Reading a binding site on a pectinesterase inhibitor domain, one mutant at a time

A tyrosine close to the end of the chain is the most distinctive feature of this site: it offers both a flat aromatic ring and a polar hydroxyl, beside a mostly greasy helix. It belongs to a pectinesterase inhibitor domain-containing protein from the plant order Lamiales, and the sequence shown may be only one domain of it.

Target sequence: MAYSNATDTRDYIASKIKSGGGKPETLRGLKKCLGYYEEAVRILAEMLGNLDSETFSGLDKLSVEAEGYPRACEKRFGGRSPITTRNDNLIKLANICYVVALLYEYH

That residue is Tyr104. Leading up to it on the helix are Ile96, Val99, Val100 and Leu103, with Asn89, Lys92 and Leu93 further back. Leu51, Asp52 and Ser53 come from another helix, Glu54 and Phe56 from the loop after it, and Glu105 and Tyr106 from the chain's tail. A partner therefore meets apolar surface, aromatic rings and some charge.

The binder is a nanobody, a single antibody domain that usually reaches its target through three loops, here called the first, second and third. Numbering is sequential along each chain.

Starting binder: QVQLQESGGGLVQAGGSLRLSCAASGRTSSFFATGWYRQAPGKERELVATITSRGGTNYADSVRGRFTIARDNAKNTVYLQMNSLNPEDTAVYYCNALEISLELLAHYWYWGQGTQVTVSS

Computed backbone of the complex, before any changes:
């Protein structure tokens, strides 16, 4: 869920940048957010790979790191990004990943 | 309103057994996971065992092989069978449950009030 949500938003941002609409400062902010979402996708892919190999240690730290990227994107726009809802949704999904990771912390 | 009630605690001699029960009341929702935690005096609360809605179980290393977690869905009750108890198992044992809503992008923790387990030497 969180991985597919992050990849959907990455692709949405890329599409908005490619269309070239909007003000130059908004396009610069979206390019920065694209980078943040690429890092979030990488972290979430690492988490999926760890689950596949039954490696559960560190998932809580990876979940916190994944939460940080949509927060950084929103902060880049002063809390009023063109993708505020998408950022908030990924933050919430990452937090769900965090609480699930706590169930496995002692394995 | 979801409520969890633990029972089955008490005083037991080392090497003995106890079975704890965690009965859920209120909404008949499926929890993502239900578990047992414990807290000894002066120590941090620690995970003992969890069981997921699909039946997967996980145990802390200190209890693996001695404790068994099981669920009876008909009674909305999760059990912790504790065998071969030793004084280090003395703690307040808490039941908890995790509910996840992907529709609301939210999670909810529910906790019981705890039941004391005391293992004498």
């Amino acid at each position: 869920m969180a991985y597919s949500n992050a990849t959907d938003t990455r692709d949405y941002i890329a599409s908005k940048i490619k269309s070239g609409g909007g003000k130059p400062e908004t396009l610069r902010g979206l390019k920065k957010c694209l980078g943040y979402y690429e890092e979030a996708v990488r972290i979430l892919a690492e988490m999926l790979g760890n689950l596949d190999s039954e490696t559960f240690s560190g998932l809580d730290k990876l979940s916190v790191e994944a939460e940080g990227y949509p927060r950084a994107c929103e902060k880049r726009f002063g809390g009023r990004s063109p993708i505020t809802t998408r950022n908030d949704n990924l933050i919430k999904l990452a937090n769900i990943c965090y609480v699930v990771a706590l169930l496995y912390e002692y394995h | 309103q979801v409520q969890l009630q633990e029972s089955g605690g008490g005083l037991v001699q080392a090497g003995g057994s106890l079975r704890l029960s965690c009965a859920a009341s209120g909404r008949t929702s499926s929890f993502f996971a239900t578990g047992w935690y414990r807290q000894a005096p002066g120590k941090e609360r620690e995970l003992v065992a969890t069981i997921t809605s699909r039946g997967g179980t996980n145990y802390a290393d200190s209890v693996r092989g001695r404790f068994t977690i099981a669920r009876d869905n008909a009674k909305n009750t999760v059990y912790l069978q504790m065998n071969s108890l030793n004084p280090e198992d003395t703690a307040v044992y808490y039941c908890n449950a995790l509910e996840i809503s992907l529709e609301l992008l939210a999670h909810y923790w529910y906790w019981g009030q705890g039941t004391q387990v005391t293992v004498s030497s």

Structures and outcomes alike are computed: a model predicts each interface and scores it, and nothing here is measured. The starting binder has no reliably predicted placement on the target, so its contacts cannot be read. Below, "the template" means the best design so far, and each mutant is compared with it.

Q: Phe32 lies in the first loop and Thr50 in the second. What happens when F32I and T50P are made together?

A: The double mutant is inferior by the score, and the template stays as it is. Neither the old residues nor the new ones have a dependable position, so contacts cannot explain the result. Isoleucine gives up an aromatic ring and proline stiffens the backbone; either may matter, and the pair does not separate them.

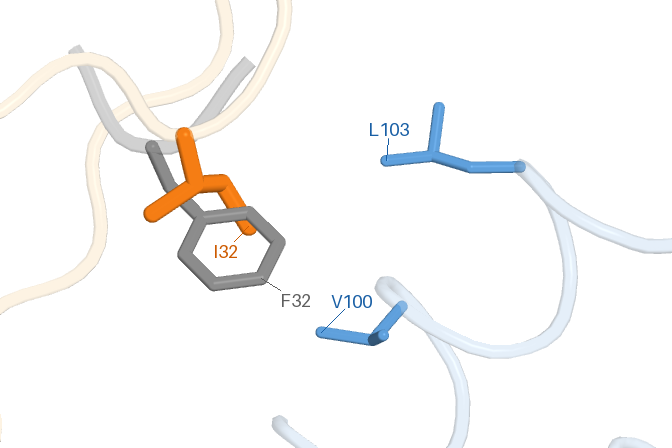
Close-up of F32I with target Val100 and Leu103; the old side chain is gray, the new one orange and the target's residues blue. Dashes in these pictures mark polar contacts in a single prediction; only those that persist from model to model count as bonds in the text.

Q: In the third loop, L98F and L102Y both replace a leucine with an aromatic residue. How does this mutant fare?

A: It comes out behind in the prediction, so both leucines stay. Again no trustworthy placement exists before or after. Both new side chains are larger, and crowding is a possible reason, though it remains a guess.

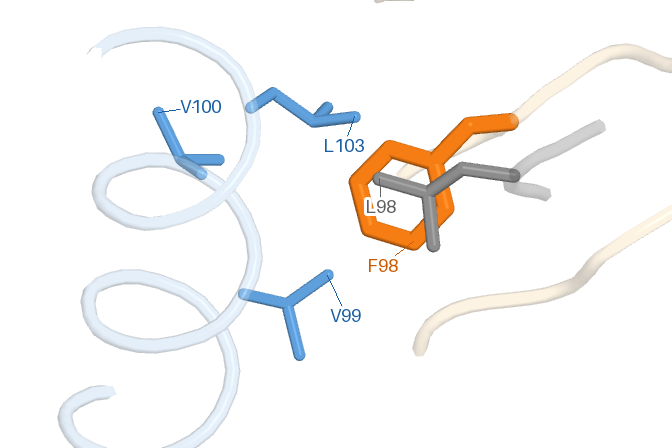
Close-up of L98F with target Val99, Val100 and Leu103.

Q: F32Y keeps the ring in the first loop and adds a hydroxyl, while T52K puts a long, positive side chain in the second. Does the pair change the score?

A: Hardly: the mutant is predicted to be tolerated, about level with the template, and is not carried forward. The template's contacts are unresolved, but in the mutant Tyr32 rests against target Val100 and Leu103, and Lys52 hydrogen-bonds to target Tyr104. Keeping the aromatic ring at position 32 may help explain why little is lost.

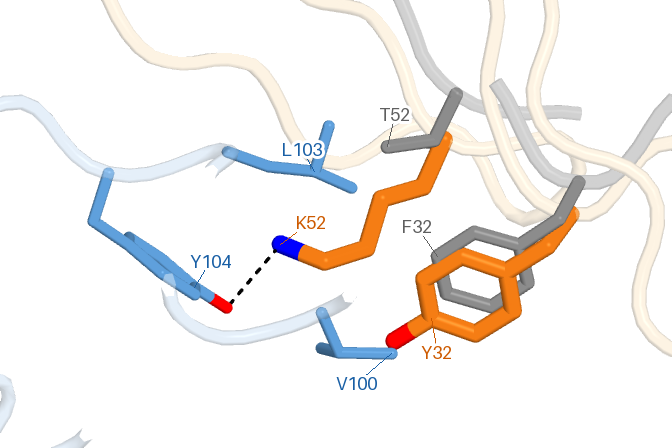
Close-up of F32Y and T52K with target Val100, Leu103 and Tyr104.

Q: T50S trims a methyl group from the second loop, and L105Y swaps an aliphatic side chain in the third for a ring with a hydroxyl. Where does this mutant land?

A: It is predicted to be damaging, and the template is kept. With neither version confidently placed, no contact accounts for the drop. The lost methyl and the added polarity are both candidates, and this mutant cannot choose between them.

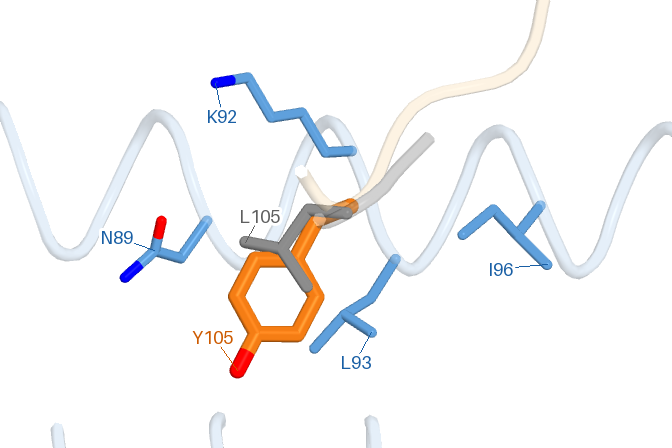
Close-up of L105Y with target Asn89, Lys92, Leu93 and Ile96.

Q: Two third-loop residues change next: I100W brings in the largest side chain, and H107I replaces a polar ring with an aliphatic group. What is the verdict?

A: By the score this mutant is inferior, and neither mutation is kept. The interface is not resolved for either design. Tryptophan is much bulkier than isoleucine and may be hard to accommodate, but the effect of H107I is not isolated.

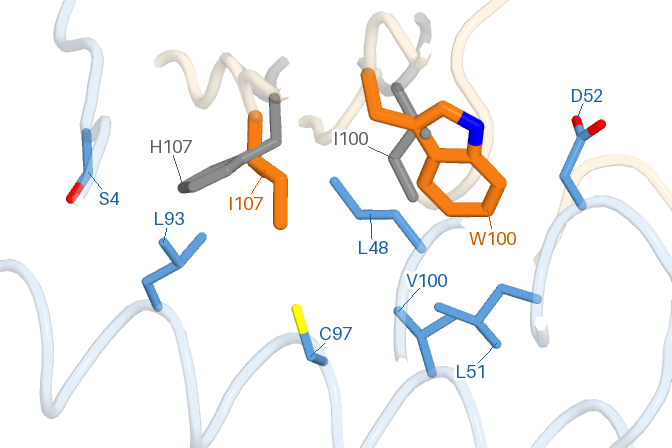
Close-up of H107I and I100W, the old binder laid onto the new pose, with target Ser4, Leu48, Leu51, Asp52, Leu93, Cys97 and Val100.

Q: T52Y acts alone, placing a large ring at a second-loop position held by a small threonine. Is the ring welcome?

A: The prediction puts it behind the template, which keeps Thr52. As a single mutation, it carries the whole effect, although no reliable contacts show how. A bulky, fairly rigid ring may simply fit less well here than threonine.

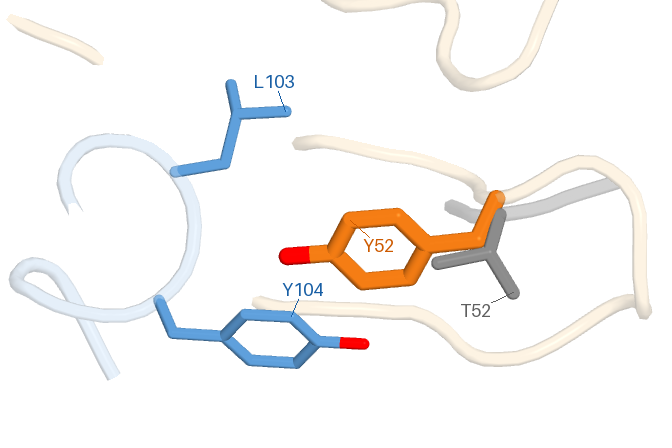
Close-up of T52Y with target Leu103 and Tyr104.

Q: T50V exchanges a hydroxyl for a methyl in the second loop, and Y59S removes a ring further along it. What do they do together?

A: They are predicted to be tolerated, scoring about the same as the template, which is left unchanged. Val50 only grazes target Leu103, and Ser59 has no lasting contact with the target; the earlier residues cannot be placed. Valine is close to threonine in size, which may be why position 50 accepts it.

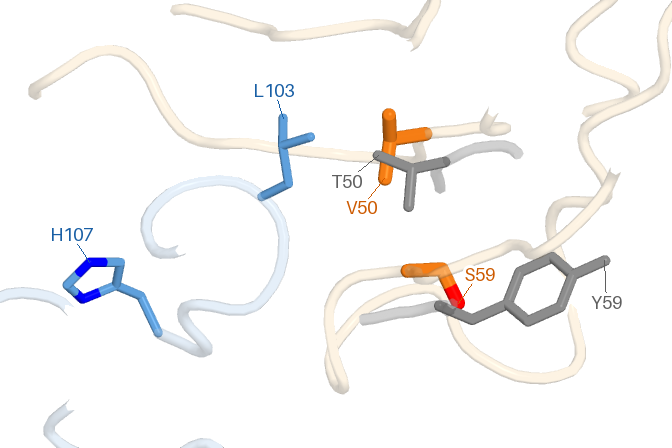
Close-up of T50V and Y59S with target Leu103 and His107.

Q: S101D adds a negative charge to the third loop, and H107Y trades histidine for a larger aromatic residue. Does the template survive this challenge?

A: It is replaced: the double mutant is superior by the score and becomes the new template. Tyr107 now lies against target Val99, while Asp101 makes no stable contact. An aromatic face against an apolar valine is a plausible source of the gain, but the two mutations are not tested apart.

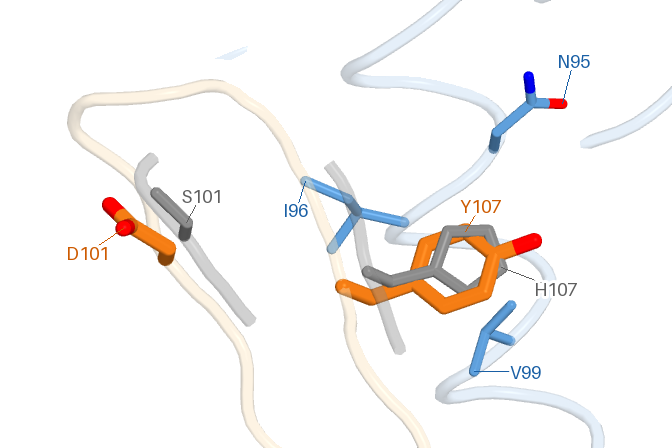
Close-up of H107Y and S101D with target Asn95, Ile96 and Val99.

Q: Ala33, in the first loop, only brushes target Leu103. Can A33F make more of that spot?

A: No, the mutant comes out behind in the prediction, and Ala33 remains. Phe33 has no confidently predicted position, so the slight contact with Leu103 is not seen to grow. The likely problem is size, since phenylalanine needs far more room than alanine.

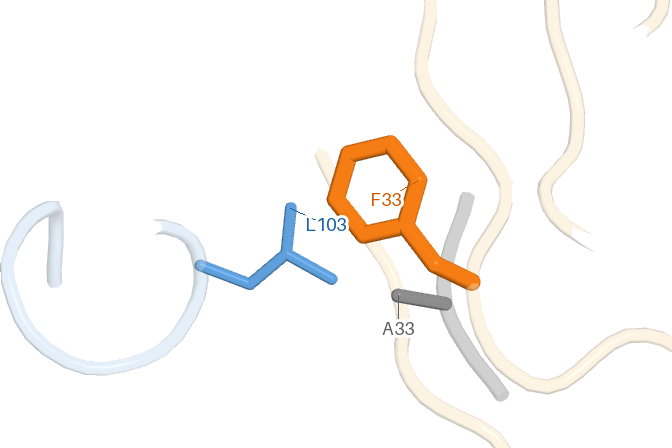
Close-up of A33F with target Leu103.

Q: Gly56 in the second loop has no side chain and no steady contact with the target. What does G56K do?

A: It is predicted to be advantageous, and Lys56 joins the template. The lysine packs against target Glu54, Phe56 and Tyr104, and its backbone hydrogen-bonds to Tyr104. Binder Thr52 now packs on Tyr104 as well. The simplest inference is that a side chain reaches target surface that glycine leaves uncovered.

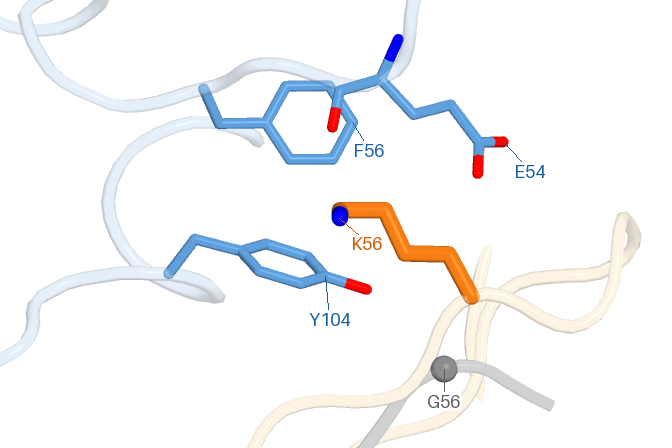
Close-up of G56K with target Glu54, Phe56 and Tyr104.

Q: Asn58 hydrogen-bonds to the backbone of target Leu103 and packs on Tyr104; Leu105 packs on Asn89, Lys92 and Leu93; Ala106 grazes Ile96. What follows from N58K, L105F and A106P at once?

A: The triple mutant is far inferior by the score, and the template stands. None of the three new residues has a reliable placement, so those contacts can no longer be counted on. Proline restricts the backbone and could disturb the third loop, but the blame cannot be assigned from this mutant alone.

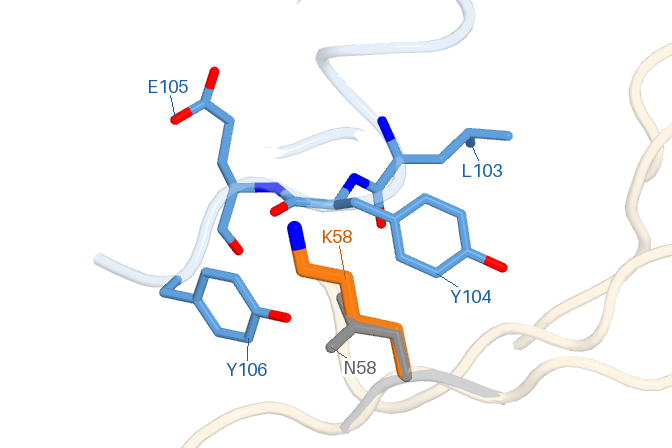
Close-up of N58K, the variant laid onto the earlier design's pose, with target Leu103, Tyr104, Glu105 and Tyr106.

Q: N58K returns in new company, with A33S, a small polar replacement in the first loop. Is this pairing any different?

A: It comes out ahead in the prediction, and both mutations enter the template. Lys58 keeps the contacts of Asn58, and Ser33 lightly touches Tyr104 as well as Leu103. Elsewhere, Phe32 gains Leu51 and Glu54 but loses Leu103, Thr50 gains a hydrogen bond to Tyr104, Lys56 stops packing on Tyr104, and Trp109 leaves Val99. With gains and losses so mixed, the contacts do not clearly explain the improvement.

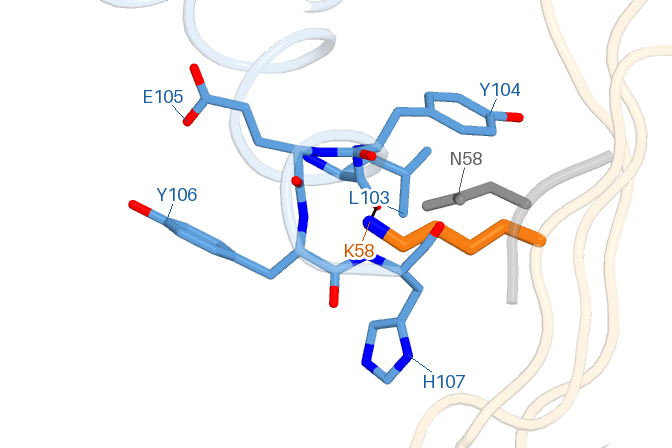
Close-up of N58K with target Leu103, Tyr104, Glu105, Tyr106 and His107.

Q: Ile100 and Leu102 in the third loop both pack on target Ile96. How does the site respond to I100L with L102E?

A: The mutant is predicted to be severely damaging and is dropped. Both contacts with Ile96 lose their confident placement. A charged glutamate is a poor match for an apolar neighbour, which makes L102E a reasonable suspect, though not a proven one.

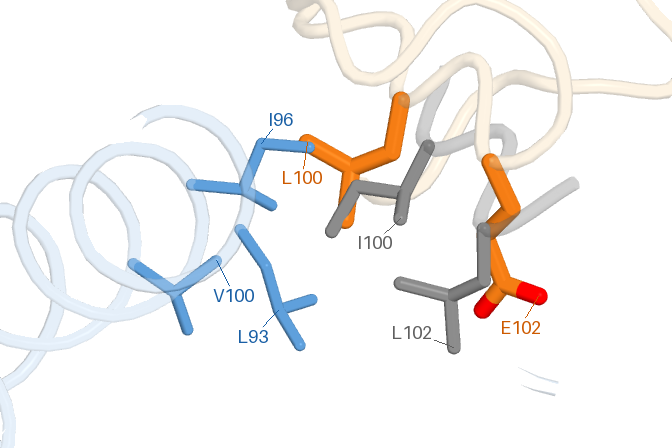
Close-up of I100L and L102E with target Leu93, Ile96 and Val100.

Q: Thr50 packs on and hydrogen-bonds to target Tyr104, Lys58 holds Leu103's backbone and Tyr104, and Leu102 packs on Ile96. What if T50W, K58Y and L102I replace all three?

A: This mutant falls far behind in the prediction, leaving the template intact. No replacement is confidently placed, so the established contacts are lost from view. Tryptophan is much larger than threonine and may not fit, but three simultaneous mutations hide their separate effects.

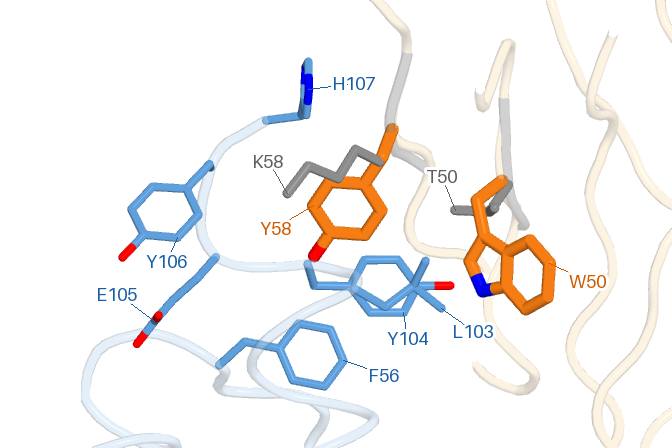
Close-up of K58Y and T50W, the variant laid onto the earlier design's pose, with target Phe56, Leu103, Tyr104, Glu105, Tyr106 and His107.

Q: T34M changes a first-loop residue with no steady target contact, and I51V shortens a second-loop side chain that just grazes Tyr104. Can such quiet positions matter?

A: Together they are superior by the score, and the template takes both. Met34 still has no steady contact. The backbones of Val51 and Thr52 now hydrogen-bond to target Tyr104, while the binder's Ser53 and Arg54 each lose a hydrogen bond to Glu54. The new polar contacts with Tyr104 may contribute, but neither mutation earns the credit alone.

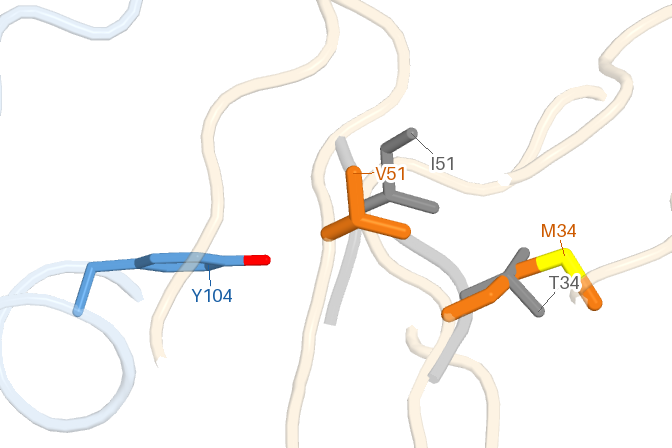
Close-up of I51V and T34M with target Tyr104.

Q: Ala106 in the third loop barely reaches target Ile96. Does A106E, with its negative charge, improve on it?

A: The change is predicted to be tolerated, neither clearly better nor worse, and Ala106 is retained. Glu106 forms a salt bridge with target Lys92, as opposite charges would suggest. The cost of stripping water from both charges may offset the attraction.

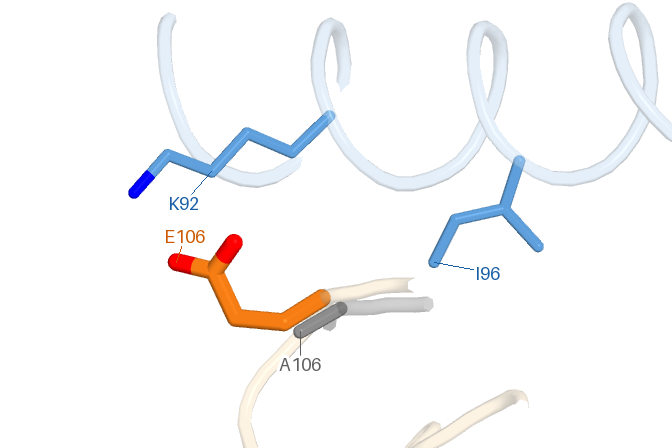
Close-up of A106E with target Lys92 and Ile96.

Q: Binder Lys56 hydrogen-bonds to the backbone of Glu54 and packs on target Phe56, Asp101 skims Ile96, and Leu105 packs on Asn89, Lys92 and Leu93. What do K56F, D101Y and L105F bring?

A: The triple mutant comes out ahead in the prediction and becomes the template. Binder Phe56 packs on target Phe56, Tyr104 and Tyr106; Tyr101 still only skims Ile96; Phe105 packs on Asn5, Asn89 and Lys92. Leu102 now packs on Leu51, Leu93 and Ile96. A ring among aromatic neighbours is a natural match at position 56, yet the gain belongs to the set.

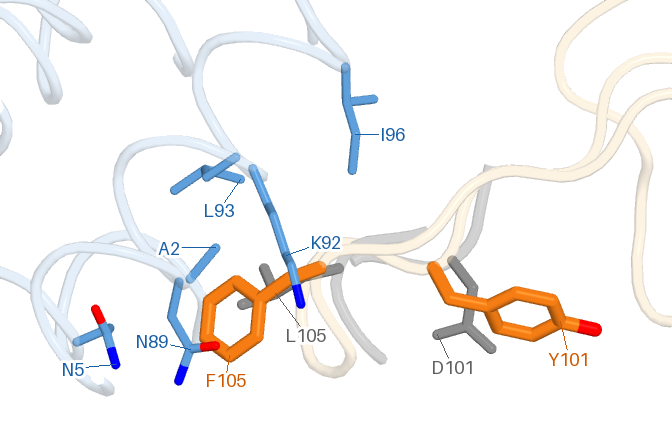
Close-up of L105F and D101Y with target Ala2, Asn5, Asn89, Lys92, Leu93 and Ile96.

Q: Phe32 packs on target Leu51, Phe56 and Val100, while Leu98 only touches Val100 and Leu103. What becomes of F32L with L98F?

A: By the score the mutant is far inferior, and it is rejected. Phe98 packs more fully on Val100 and Leu103, but Leu32 keeps only Val100. Thr50 loses Leu103, and the backbones of Val51 and Thr52 lose their hydrogen bonds to Tyr104, despite new contacts from binder Ser53 and Arg54 to target Ser53 and Glu54. Losing the ring at position 32 may contribute.

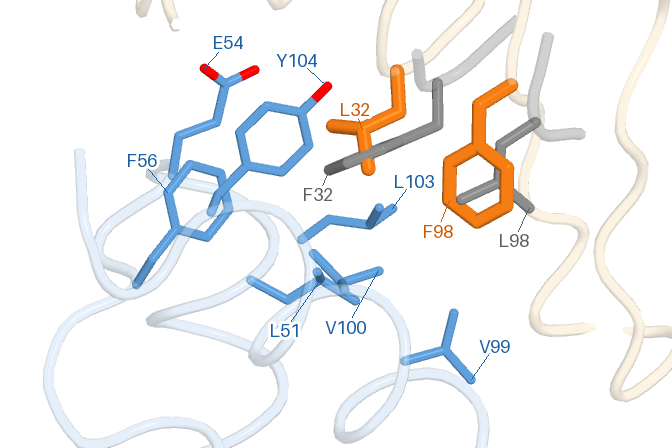
Close-up of F32L and L98F with target Leu51, Glu54, Phe56, Val99, Val100, Leu103 and Tyr104.

Q: Phe105 packs on Asn5, Asn89 and Lys92, and Trp109 on Val99 and Leu103. What is the effect of F105L with W109H?

A: It is predicted to be highly damaging, so the template keeps both aromatic residues. Leu105 packs on Asn89 and Leu93, but His109 has no steady contact. Ser33 no longer packs on Tyr104, Thr50 leaves Leu103, and Val51's backbone bond to Tyr104 goes. Histidine is smaller and more polar than tryptophan, a likely handicap beside Val99 and Leu103, although the pair is not separated.

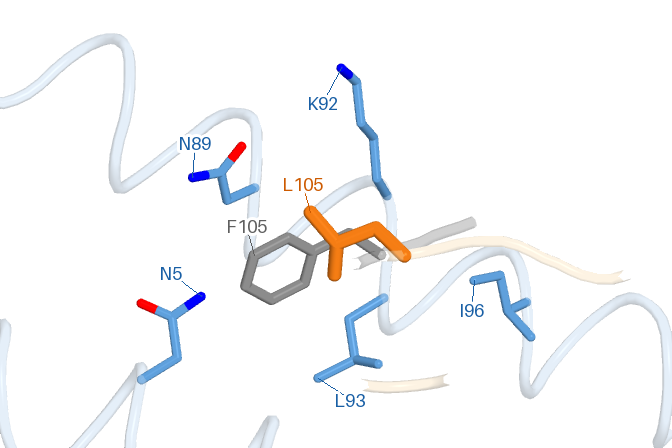
Close-up of F105L with target Asn5, Asn89, Lys92, Leu93 and Ile96.

The template at this point is the best design overall, and it scores far better than the starting binder. Its interface is now predicted with confidence.

Best binder: QVQLQESGGGLVQAGGSLRLSCAASGRTSSFFSMGWYRQAPGKERELVATVTSRGFTKYADSVRGRFTIARDNAKNTVYLQMNSLNPEDTAVYYCNALEIYLELFAYYWYWGQGTQVTVSS

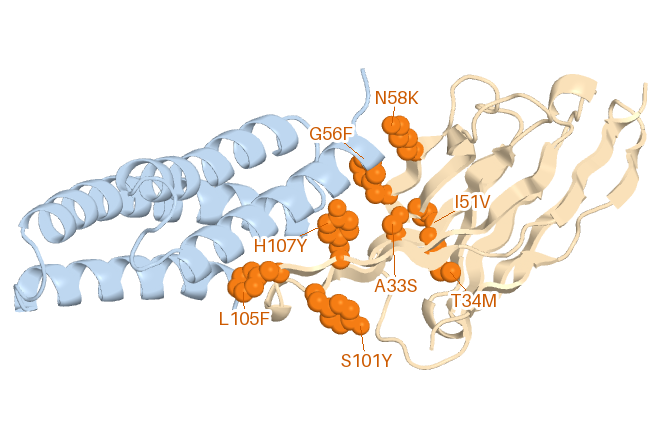
The whole complex, target pale blue and binder pale orange, with side chains that differ from the start shown as orange spheres.

What does this target want from a binder? The predictions favor a second loop gathered around Tyr104. Thr50 both packs on it and hydrogen-bonds to it, and Val51 and Thr52 reach it through their backbones. Small side chains suit this stretch: tyrosine at 52 is worse by itself, and tryptophan at 50 appears only in a failing combination, whereas valine at 50 is tolerated. Position 56 should carry a side chain; lysine improves on glycine alone, and phenylalanine belongs to a later improvement. At 58, asparagine and lysine both hold Leu103's backbone and Tyr104.

In the first loop, an aromatic residue at 32 looks preferable, since isoleucine and leucine occur only in losing pairs. Position 33 should stay small.

The third loop needs apolar side chains along Leu51, Leu93, Ile96, Val99 and Leu103: Ile100, Leu102, Tyr107 and Trp109 supply them. Every replacement tried at 100 or 102 sits in a losing mutant, so changing them is risky, though none is tested alone. Leucine and phenylalanine both work at 105. Charge is best placed where it finds a partner, as Arg54 does with target Asp52; glutamate at 106 pairs with Lys92 without improving the score. The predictions advise against oversized side chains at tight positions, a charge facing Ile96, and, more tentatively, proline at 50 or 106.